A glutamate on one helix, beside a strand whose backbone is open to hydrogen bonding, marks this site on an inner-membrane translocator from Halobacteria. The binder is a nanobody. All structures and outcomes here are forecasts from a structure prediction model, and real binding may differ.

The target sequence, possibly one domain of the protein: MTMSGGPLSAPAEQAYSELDEGIAKREILPRINTELIKEHKEHPIGRHSDDLERVLNYFRRQPMEGKYVILETEKFEEFYIGELPGVRGEPPEKLDNPLAGIDEAKDLPYPLKSVEQAEHAVFLRRIKDLQNKFDDS

The starting nanobody: QVQLQESGGGLVQAGGSLRLSCAASGTTLIPYFMGWYRQAPGKERELVAGITSDGSTNYADSVKSRFTISRDNAKNTVYLQMNSLKPEDTAVYYCAALIRIDSLVLYWGQGTQVTVSS

Predicted complex (target, then binder):
């Protein structure tokens, strides 16, 4: 068994997905704005406002498969974004252009130059993925 | 800032033993994974041994039964006991750790040279 837990019935899986989509649309997406993004850019790690923490917690609890991971490739100086595979034991795969199409990331270097900058880049990518999922532009 | 510090490398004769240590500093978090990779001149870095936070281990075939990985979570330290060393074990040995800051981050040490003379 490669997955934790067994398969669920189709109605139960659909009910869970619909609840999660409702949370994203009603509670997460409305909190995402220029001020929230600026707050994260200035303080990616540490204490956050209630609104930012709510959004971050939503991202943190998503399934492990497909999560972004930060890869330090030069000590303290170079950080790439990678993606965790769904297969146990396989190393993360470095992404070539994970910030493409993200306006808020236009001035960010790739690879990122600090873990803080990399955390902000991952946050922006997660926002873009969420916005694309719900066509809420 | 998170740092990994290796120690224990050096010159040893074939058949000898060394014990490598790697301590993670700059965090109190227990890494999800710690491990040792090695890179000989002209070759790619390869996994030697790894250990997850739940204690599961993985070894390269070339080092099975000769090398033992262990960890001390209280010290955020991983150890590699290297017995019955061979000249082909000569390489720079790098520590790696997967640590959750907010995202999961894969960190590397600076490396420690292991040289096995015949």
């Amino acid at each position: 068994m490669t997955m934790s837990g067994g398969p669920l019935s189709a109605p139960a899986e659909q009910a869970y997905s619909e609840l999660d989509e409702g949370i994203a649309k009603r509670e997460i997406l409305p909190r995402i704005n220029t001020e929230l993004i600026k707050e994260h850019k200035e303080h990616p790690i540490g204490r956050h406002s209630d609104d930012l923490e709510r959004v971050l917690n939503y991202f943190r609890r998503q399934p492990m498969e497909g999560k972004y991971v930060i890869l330090e490739t030069e000590k303290f100086e170079e950080f790439y974004i990678g993606e965790l595979p769904g297969v146990r034991g396989e190393p993360p795969e470095k992404l070539d252009n994970p910030l493409a199409g993200i306006d808020e990331a236009k001035d960010l270097p790739y690879p990122l130059k600090s873990v803080e900058q990399a955390e902000h880049a991952v946050f922006l990518r997660r926002i873009k993925d969420l916005q694309n999922k719900f066509d809420d532009s | 800032q998170v740092q990994l510090q290796e120690s224990g490398g050096g010159l040893v004769q074939a058949g000898g033993s060394l014990r490598l240590s790697c301590a993670a500093s700059g965090t109190t978090l227990i890494p999800y994974f710690m491990g040792w990779y090695r890179q000989a001149p002209g070759k790619e870095r390869e996994l030697v041994a790894g250990i997850t936070s739940d204690g599961s281990t993985n070894y390269a075939d070339s080092v099975k039964s000769r090398f033992t990985i262990s960890r001390d979570n209280a010290k955020n330290t991983v150890y590699l006991q290297m017995n019955s060393l061979k000249p082909e074990d000569t390489a720079v040995y790098y520590c790696a750790a997967l640590i959750r800051i907010d995202s999961l981050v894969l960190y590397w040490g600076q490396g420690t040279q292991v040289t096995v003379s015949s």

Numbering is sequential along each chain. Substituted residues always belong to the nanobody, and the partners they touch to the target. At the start, the nanobody's CDR3 loop reaches that glutamate, Glu119, and pairs with the target strand from Val69 to Glu72. This design is the current lead until another improves on it.

## Trial 1: Three CDR3 positions

What does Asp102→Asn + Ser103→Tyr + Leu106→Thr do? Predicted affinity decreases sharply. Asp102 had a salt bridge to Arg60, Ser103 hydrogen-bonded to Glu119, and Leu106 lay against Leu71. The variant cannot be placed reliably, so the loss cannot be traced to any one of them.

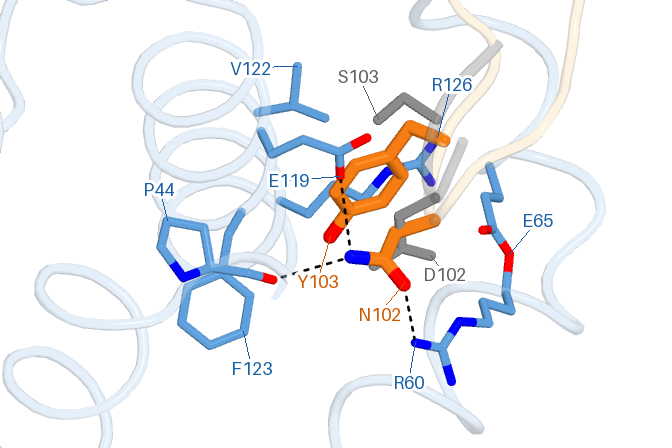
Ser103→Tyr + Asp102→Asn near the target's Arg60 and Glu119, with old side chains gray, new ones orange and target residues blue. The close-ups each come from a single predicted structure, whose polar contacts are dashed; some don't hold up in repeat predictions, and the text doesn't count them.

## Trial 2: Proline at 106

How does Leu106→Pro fare alone? It is predicted to bind far worse. The backbone of Leu106 hydrogen-bonds to those of Ile70 and Glu72. Proline lacks an amide hydrogen and fits poorly in strands, so it probably breaks this pairing, though no dependable complex emerges to show it.

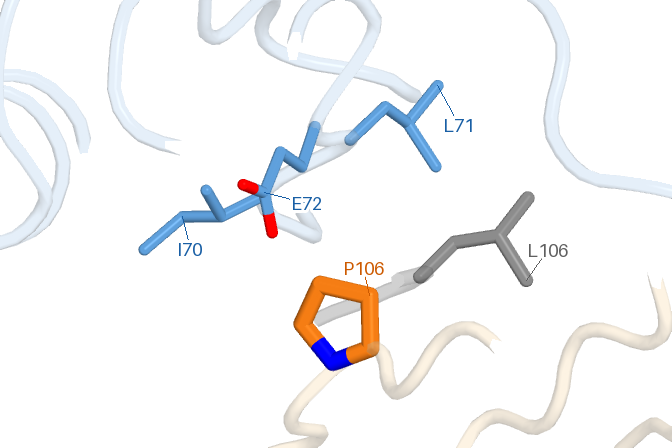
Leu106→Pro beside the target's Ile70, Leu71 and Glu72.

## Trial 3: Hydrophobic swaps in CDR3

What follows from Ile101→Phe + Leu104→Met + Leu106→Phe? Predicted affinity holds about level. Position 101 gives up Ile45 and only grazes Glu119. Met104 adds Met64 to its Val69 contact, Phe106 adds Pro92 to Leu71, and both keep their backbone bonds. The strand pairing seems to tolerate these other nonpolar side chains.

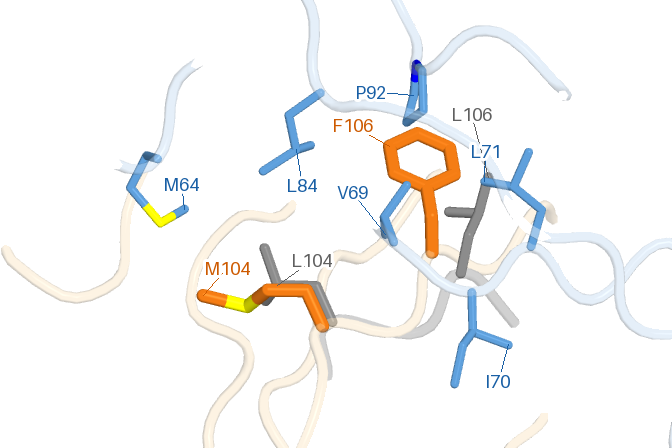
Leu106→Phe + Leu104→Met among the target's Met64, Val69, Leu71 and Pro92.

## Trial 4: Glutamate in CDR1

What about Phe33→Glu? The design is predicted to bind better. Phe33 had no lasting partner, whereas Glu33, with the nanobody repositioned, hydrogen-bonds to the side chain and backbone of Ser9. A carboxylate plausibly suits the polar groups of this N-terminal loop. The variant becomes the current lead.

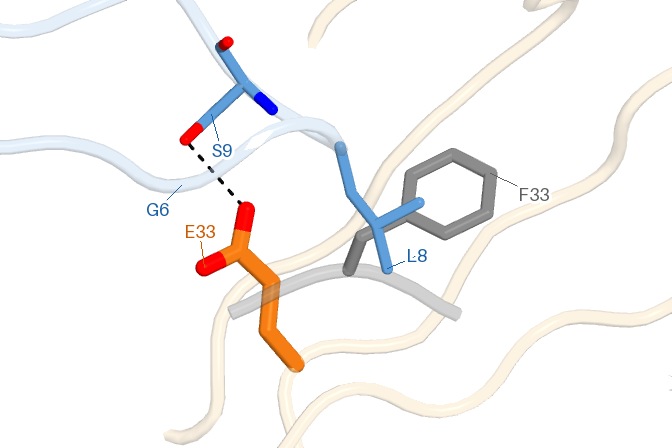
Phe33→Glu near the target's Gly6, Leu8 and Ser9.

## Trial 5: Positions 53 and 102

Where does Ser53→Ile + Asp102→Gln take the design? Predicted affinity increases. Position 53, in CDR2, finds no regular partner before or after. Asp102 paired with Arg60 but sat near the like charge of Glu119. In an adjusted orientation, the longer, neutral Gln102 hydrogen-bonds to His40 and the Pro44 backbone, rests against Leu56 and Glu119, and keeps the backbone bond to Glu119. These contacts likely outweigh the lost salt bridge, though neither substitution is tested alone. Both are carried forward.

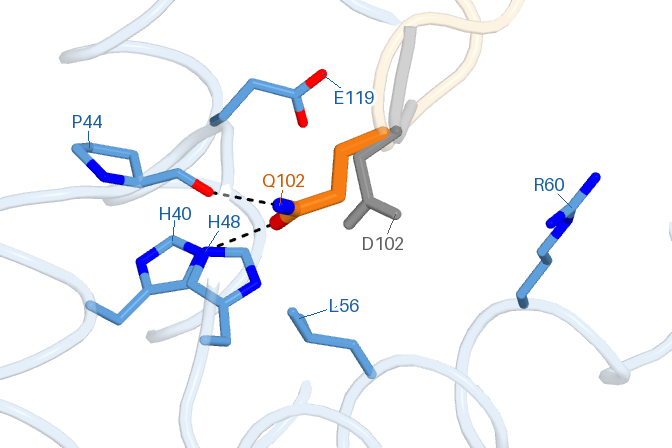
Asp102→Gln among the target's His40, Pro44, Leu56, Arg60 and Glu119.

## Trial 6: Positions 57, 104 and 107

Does Thr57→Asp + Leu104→Phe + Tyr107→Phe change anything? Predicted binding is much the same. The nanobody moves, and position 57 in CDR2 loses its faint touch on Arg88. Phe104 keeps Met64 and adds Lys67, while Phe107 meets Glu72 as tyrosine did, suggesting that the hydroxyl matters little.

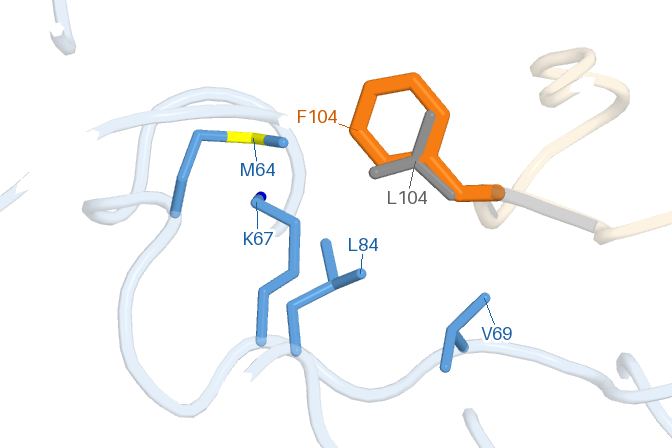
Leu104→Phe near the target's Met64, Lys67 and Val69.

## Trial 7: Positions 32 and 101

What comes of Tyr32→Val + Ile101→Thr? There is no real change in predicted affinity. In CDR1, Val32 loses the Met64 contact. Thr101 trades Ile45 for a hydrogen bond to Glu119, while the nanobody's Gln102 and Ser103 lose their backbone bonds to that glutamate and Gln102 gains one to Arg126. The exchanges appear to cancel.

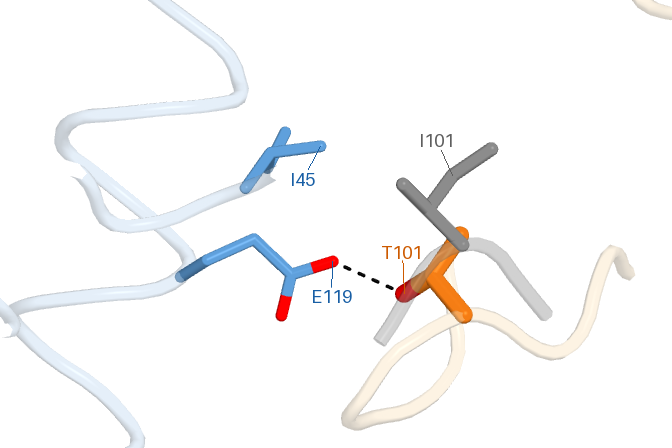
Ile101→Thr with the target's Ile45 and Glu119.

## Trial 8: Tyrosines in CDR3

How does the site respond to Ser103→Tyr + Val105→Tyr? The variant is predicted to bind much worse. Both original side chains nestle against Ile70, and the serine also bonds to Glu119. Two large rings may not fit between strand and helix, but the modelled placement is too uncertain to tell.

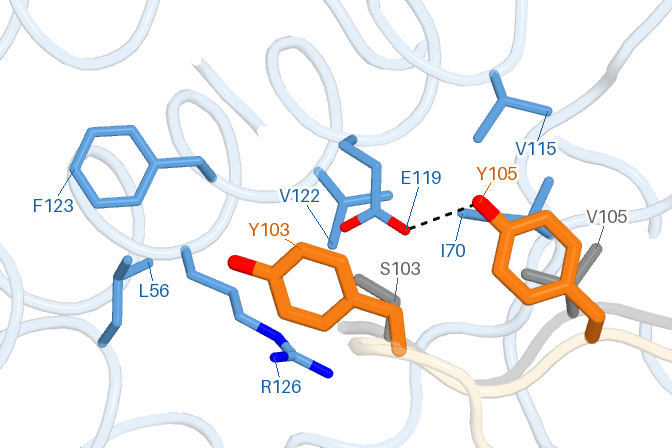
Ser103→Tyr + Val105→Tyr near the target's Ile70, Val115 and Glu119.

## Trial 9: Tryptophans in two loops

What is the effect of Glu33→Trp + Arg100→Trp? Predicted affinity stays roughly where it is. Glu33, by now without a stable partner, gives way to a ring lying along Gly89, Glu90 and Pro91. Trp100 removes a like-charge encounter with Arg60 and also touches Met64 and Lys67. However, the nanobody shifts, its Gln3 leaving Phe76 and its Ile101 leaving Ile45, which may offset the gains.

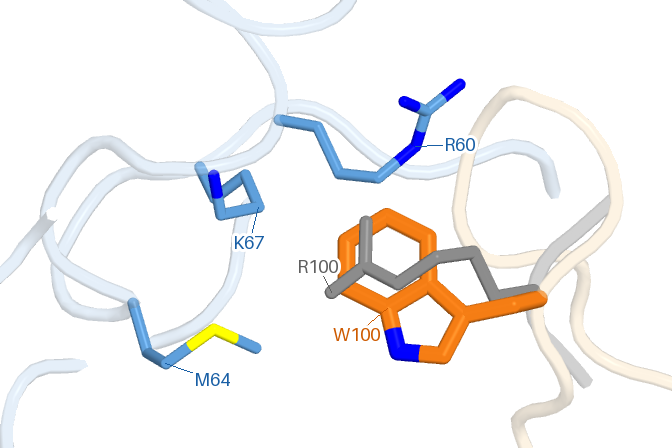
Arg100→Trp beside the target's Arg60, Met64 and Lys67.

## Trial 10: Positions 98, 103 and 107

What happens with Leu98→Phe + Ser103→Arg + Tyr107→Lys, all in CDR3? A large decrease in affinity is predicted. Leu98 brushed Val69, Ser103 bonded to Glu119 and Tyr107 leaned on Glu72. Positive charges might seem to suit those glutamates, yet no credible complex forms. As in trials 1 and 8, bulk at 103 is a suspect.

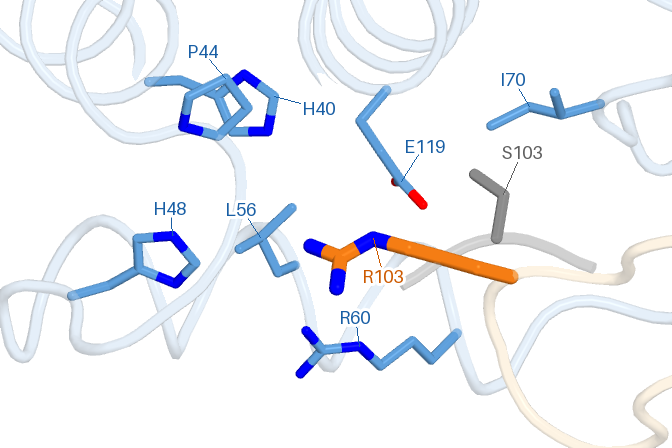
Ser103→Arg near the target's Arg60, Ile70 and Glu119.

## Trial 11: Positions 105 and 106

What does the strand make of Val105→Thr + Leu106→Arg? The design is predicted to bind far worse. Val105 covered Ile70, and Leu106 sat against Leu71 and Pro92. The new arrangement is unresolved, but polar groups are probably a poor match for these nonpolar surfaces.

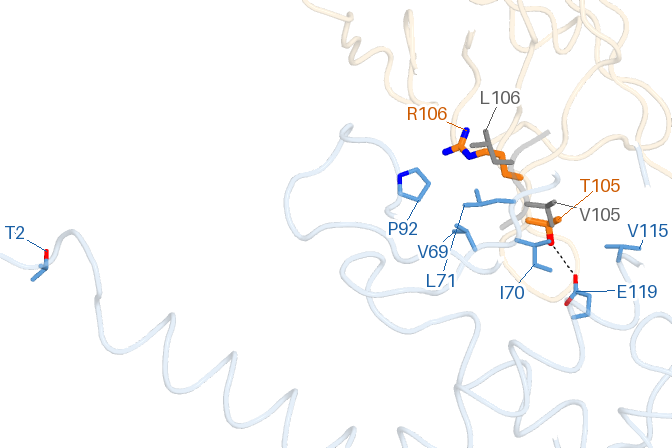
Leu106→Arg + Val105→Thr near the target's Ile70, Leu71 and Pro92.

## Trial 12: Positions 102 and 105

How does Gln102→His + Val105→Ile turn out? Predicted affinity decreases steeply. A rigid histidine may fail to copy glutamine's bonds to His40 and Pro44, or isoleucine's extra carbon may crowd Ile70. Without a trustworthy placement, the two explanations cannot be separated.

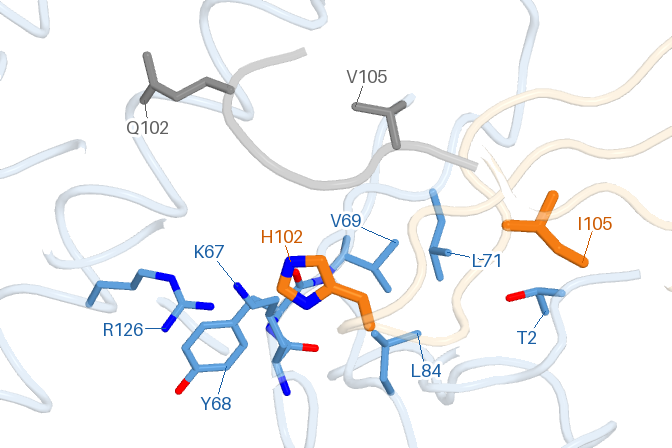
Gln102→His + Val105→Ile, with the variant overlaid on the earlier design's pose and the target's Lys67, Tyr68, Val69 and Leu71 drawn.

## Trial 13: Aspartate at 106

What does Leu106→Asp do by itself? It is predicted to bind much worse. The nanobody moves, and position 106 loses its backbone bonds to Ile70 and Glu72 along with its hold on Leu71 and Pro92. The likely reason is that a charge is costly to bury in this hydrophobic patch.

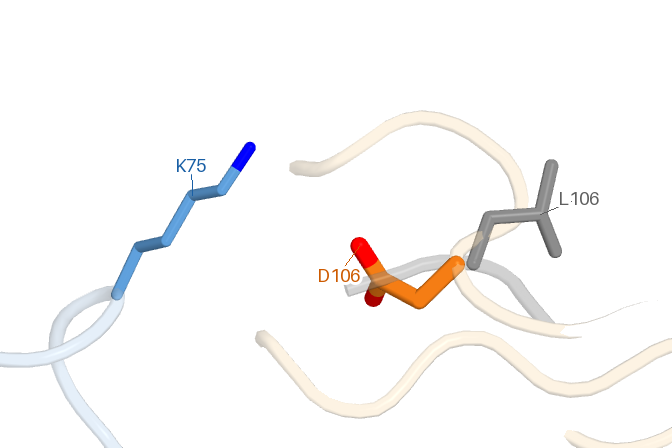
Leu106→Asp, with the old binder overlaid on the new pose and the target's Lys75 drawn.

## Trial 14: Positions 102 and 106

And Gln102→Tyr + Leu106→Lys? Predicted affinity decreases by a wide margin, and no reliable complex is found. The pair removes both the glutamine that bonded to His40 and Pro44 and the leucine that met Leu71. Either could be responsible, although the result fits the other charged residues tried at 106.

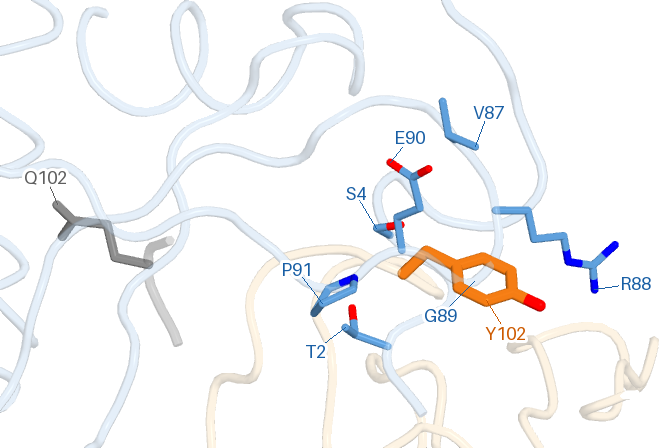
Gln102→Tyr, with the variant overlaid on the earlier design's pose and the target's Arg88, Gly89 and Glu90 drawn.

## Trial 15: Positions 32, 106 and 107

What results from Tyr32→Asn + Leu106→Tyr + Tyr107→Phe? This variant is predicted to bind worse. As the nanobody resettles, Asn32 loses Met64, but Tyr106 keeps its old contacts and adds Val69 and Leu84, and Phe107 stays on Glu72. The contacts do not readily explain the decline.

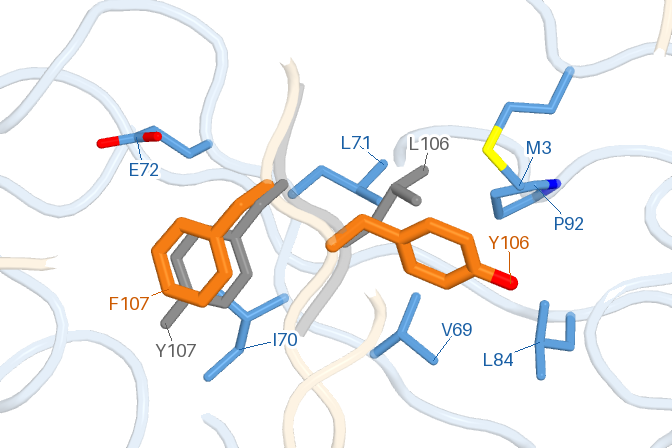
Leu106→Tyr + Tyr107→Phe near the target's Val69, Leu71, Glu72, Leu84 and Pro92.

## Trial 16: Glutamate at 98

Does Leu98→Glu make a difference? Predicted affinity decreases. Leu98 only skimmed Val69, and Glu98 finds no consistent partner. The nanobody shifts, and its Leu104 lets go of Met64. The leucine may therefore support the shape of CDR3 more than its light contact suggests.

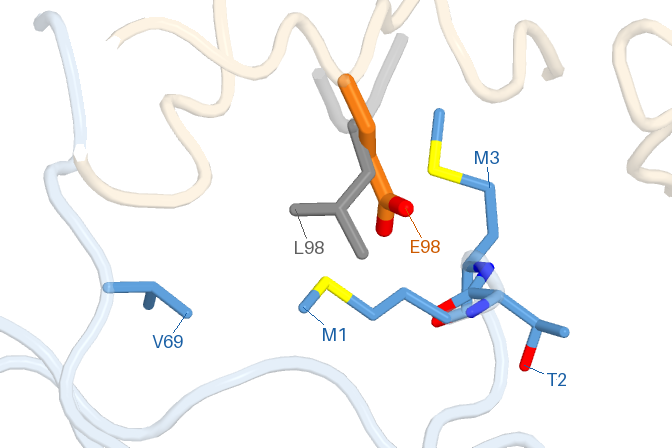
Leu98→Glu near the target's Met1, Thr2, Met3 and Val69.

## Trial 17: One substitution in each CDR

What does Tyr32→Val + Thr57→Glu + Leu104→Phe bring? The design is predicted to bind better. Val32 releases Met64, and position 57 swaps a faint contact with Arg88 for one with Ser4. In a new orientation, Phe104 meets Pro7 instead of Met64 and keeps its backbone bond to Ile70. The nanobody's Glu33 now lies against Gly6 and Leu8, bonding to the latter's backbone.

Engaging this N-terminal loop may explain the gain. Val32 and Phe104 each appeared earlier in neutral combinations, so no single substitution earns the credit. All three enter the current lead.

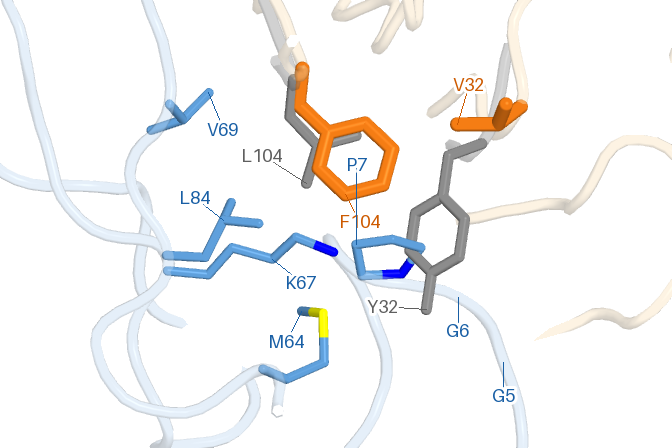
Leu104→Phe + Tyr32→Val near the target's Gly6, Pro7 and Met64.

## Trial 18: Positions 98 and 104

What follows Leu98→Arg + Phe104→Leu? Predicted affinity decreases greatly. Leu98 had come to rest on Pro7 and Leu8, but Arg98 holds neither, and Leu104 leaves Pro7 for Val69. The nanobody shifts and its Glu33 loses Gly6 and Leu8. A new salt bridge from framework Arg45 to the target's Glu74 apparently cannot make up for releasing the loop.

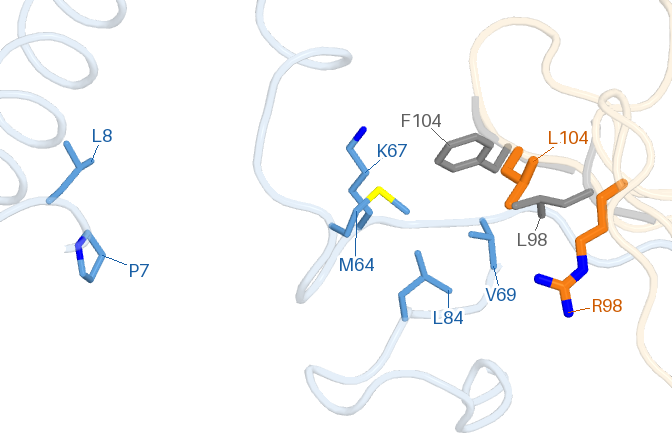
Phe104→Leu + Leu98→Arg near the target's Pro7, Leu8 and Val69.

## What the target asks for

The best design comes from trial 17 and carries Tyr32→Val + Phe33→Glu + Ser53→Ile + Thr57→Glu + Asp102→Gln + Leu104→Phe. It is predicted to bind far better than the start, with a confidently modelled interface.

Its sequence: QVQLQESGGGLVQAGGSLRLSCAASGTTLIPVEMGWYRQAPGKERELVAGITIDGSENYADSVKSRFTISRDNAKNTVYLQMNSLKPEDTAVYYCAALIRIQSFVLYWGQGTQVTVSS

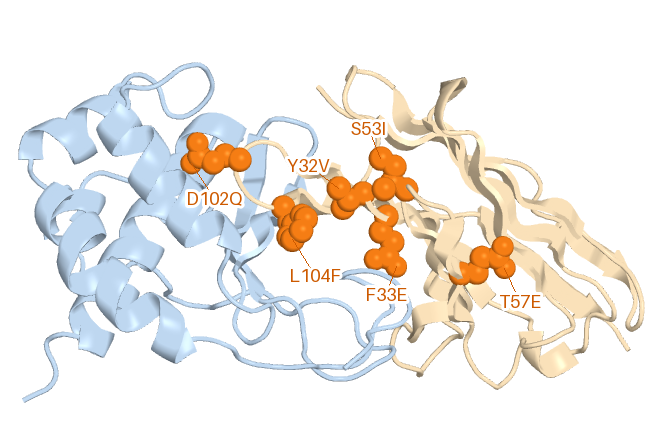
The final complex, with the target pale blue, the binder pale orange and side chains that differ from the start as orange spheres.

The predictions favor a CDR3 whose backbone at 104 and 106 pairs with the target's Ile70 and Glu72. Position 106 wants a hydrophobic side chain, leucine or perhaps phenylalanine, against Leu71 and Pro92. Toward the helices, they favor a neutral glutamine at 102, reaching His40 and Pro44, and a small serine at 103 bonding to Glu119, with valine at 105 covering Ile70. The nanobody's Glu33, Leu98 and Phe104 together hold the target's loop from Gly6 to Leu8.

The predictions argue against proline or charge at 106 and against charge at 98. Bulk at 103, rings at 102 and replacements for Val105 also look risky, although these were only tried alongside other substitutions.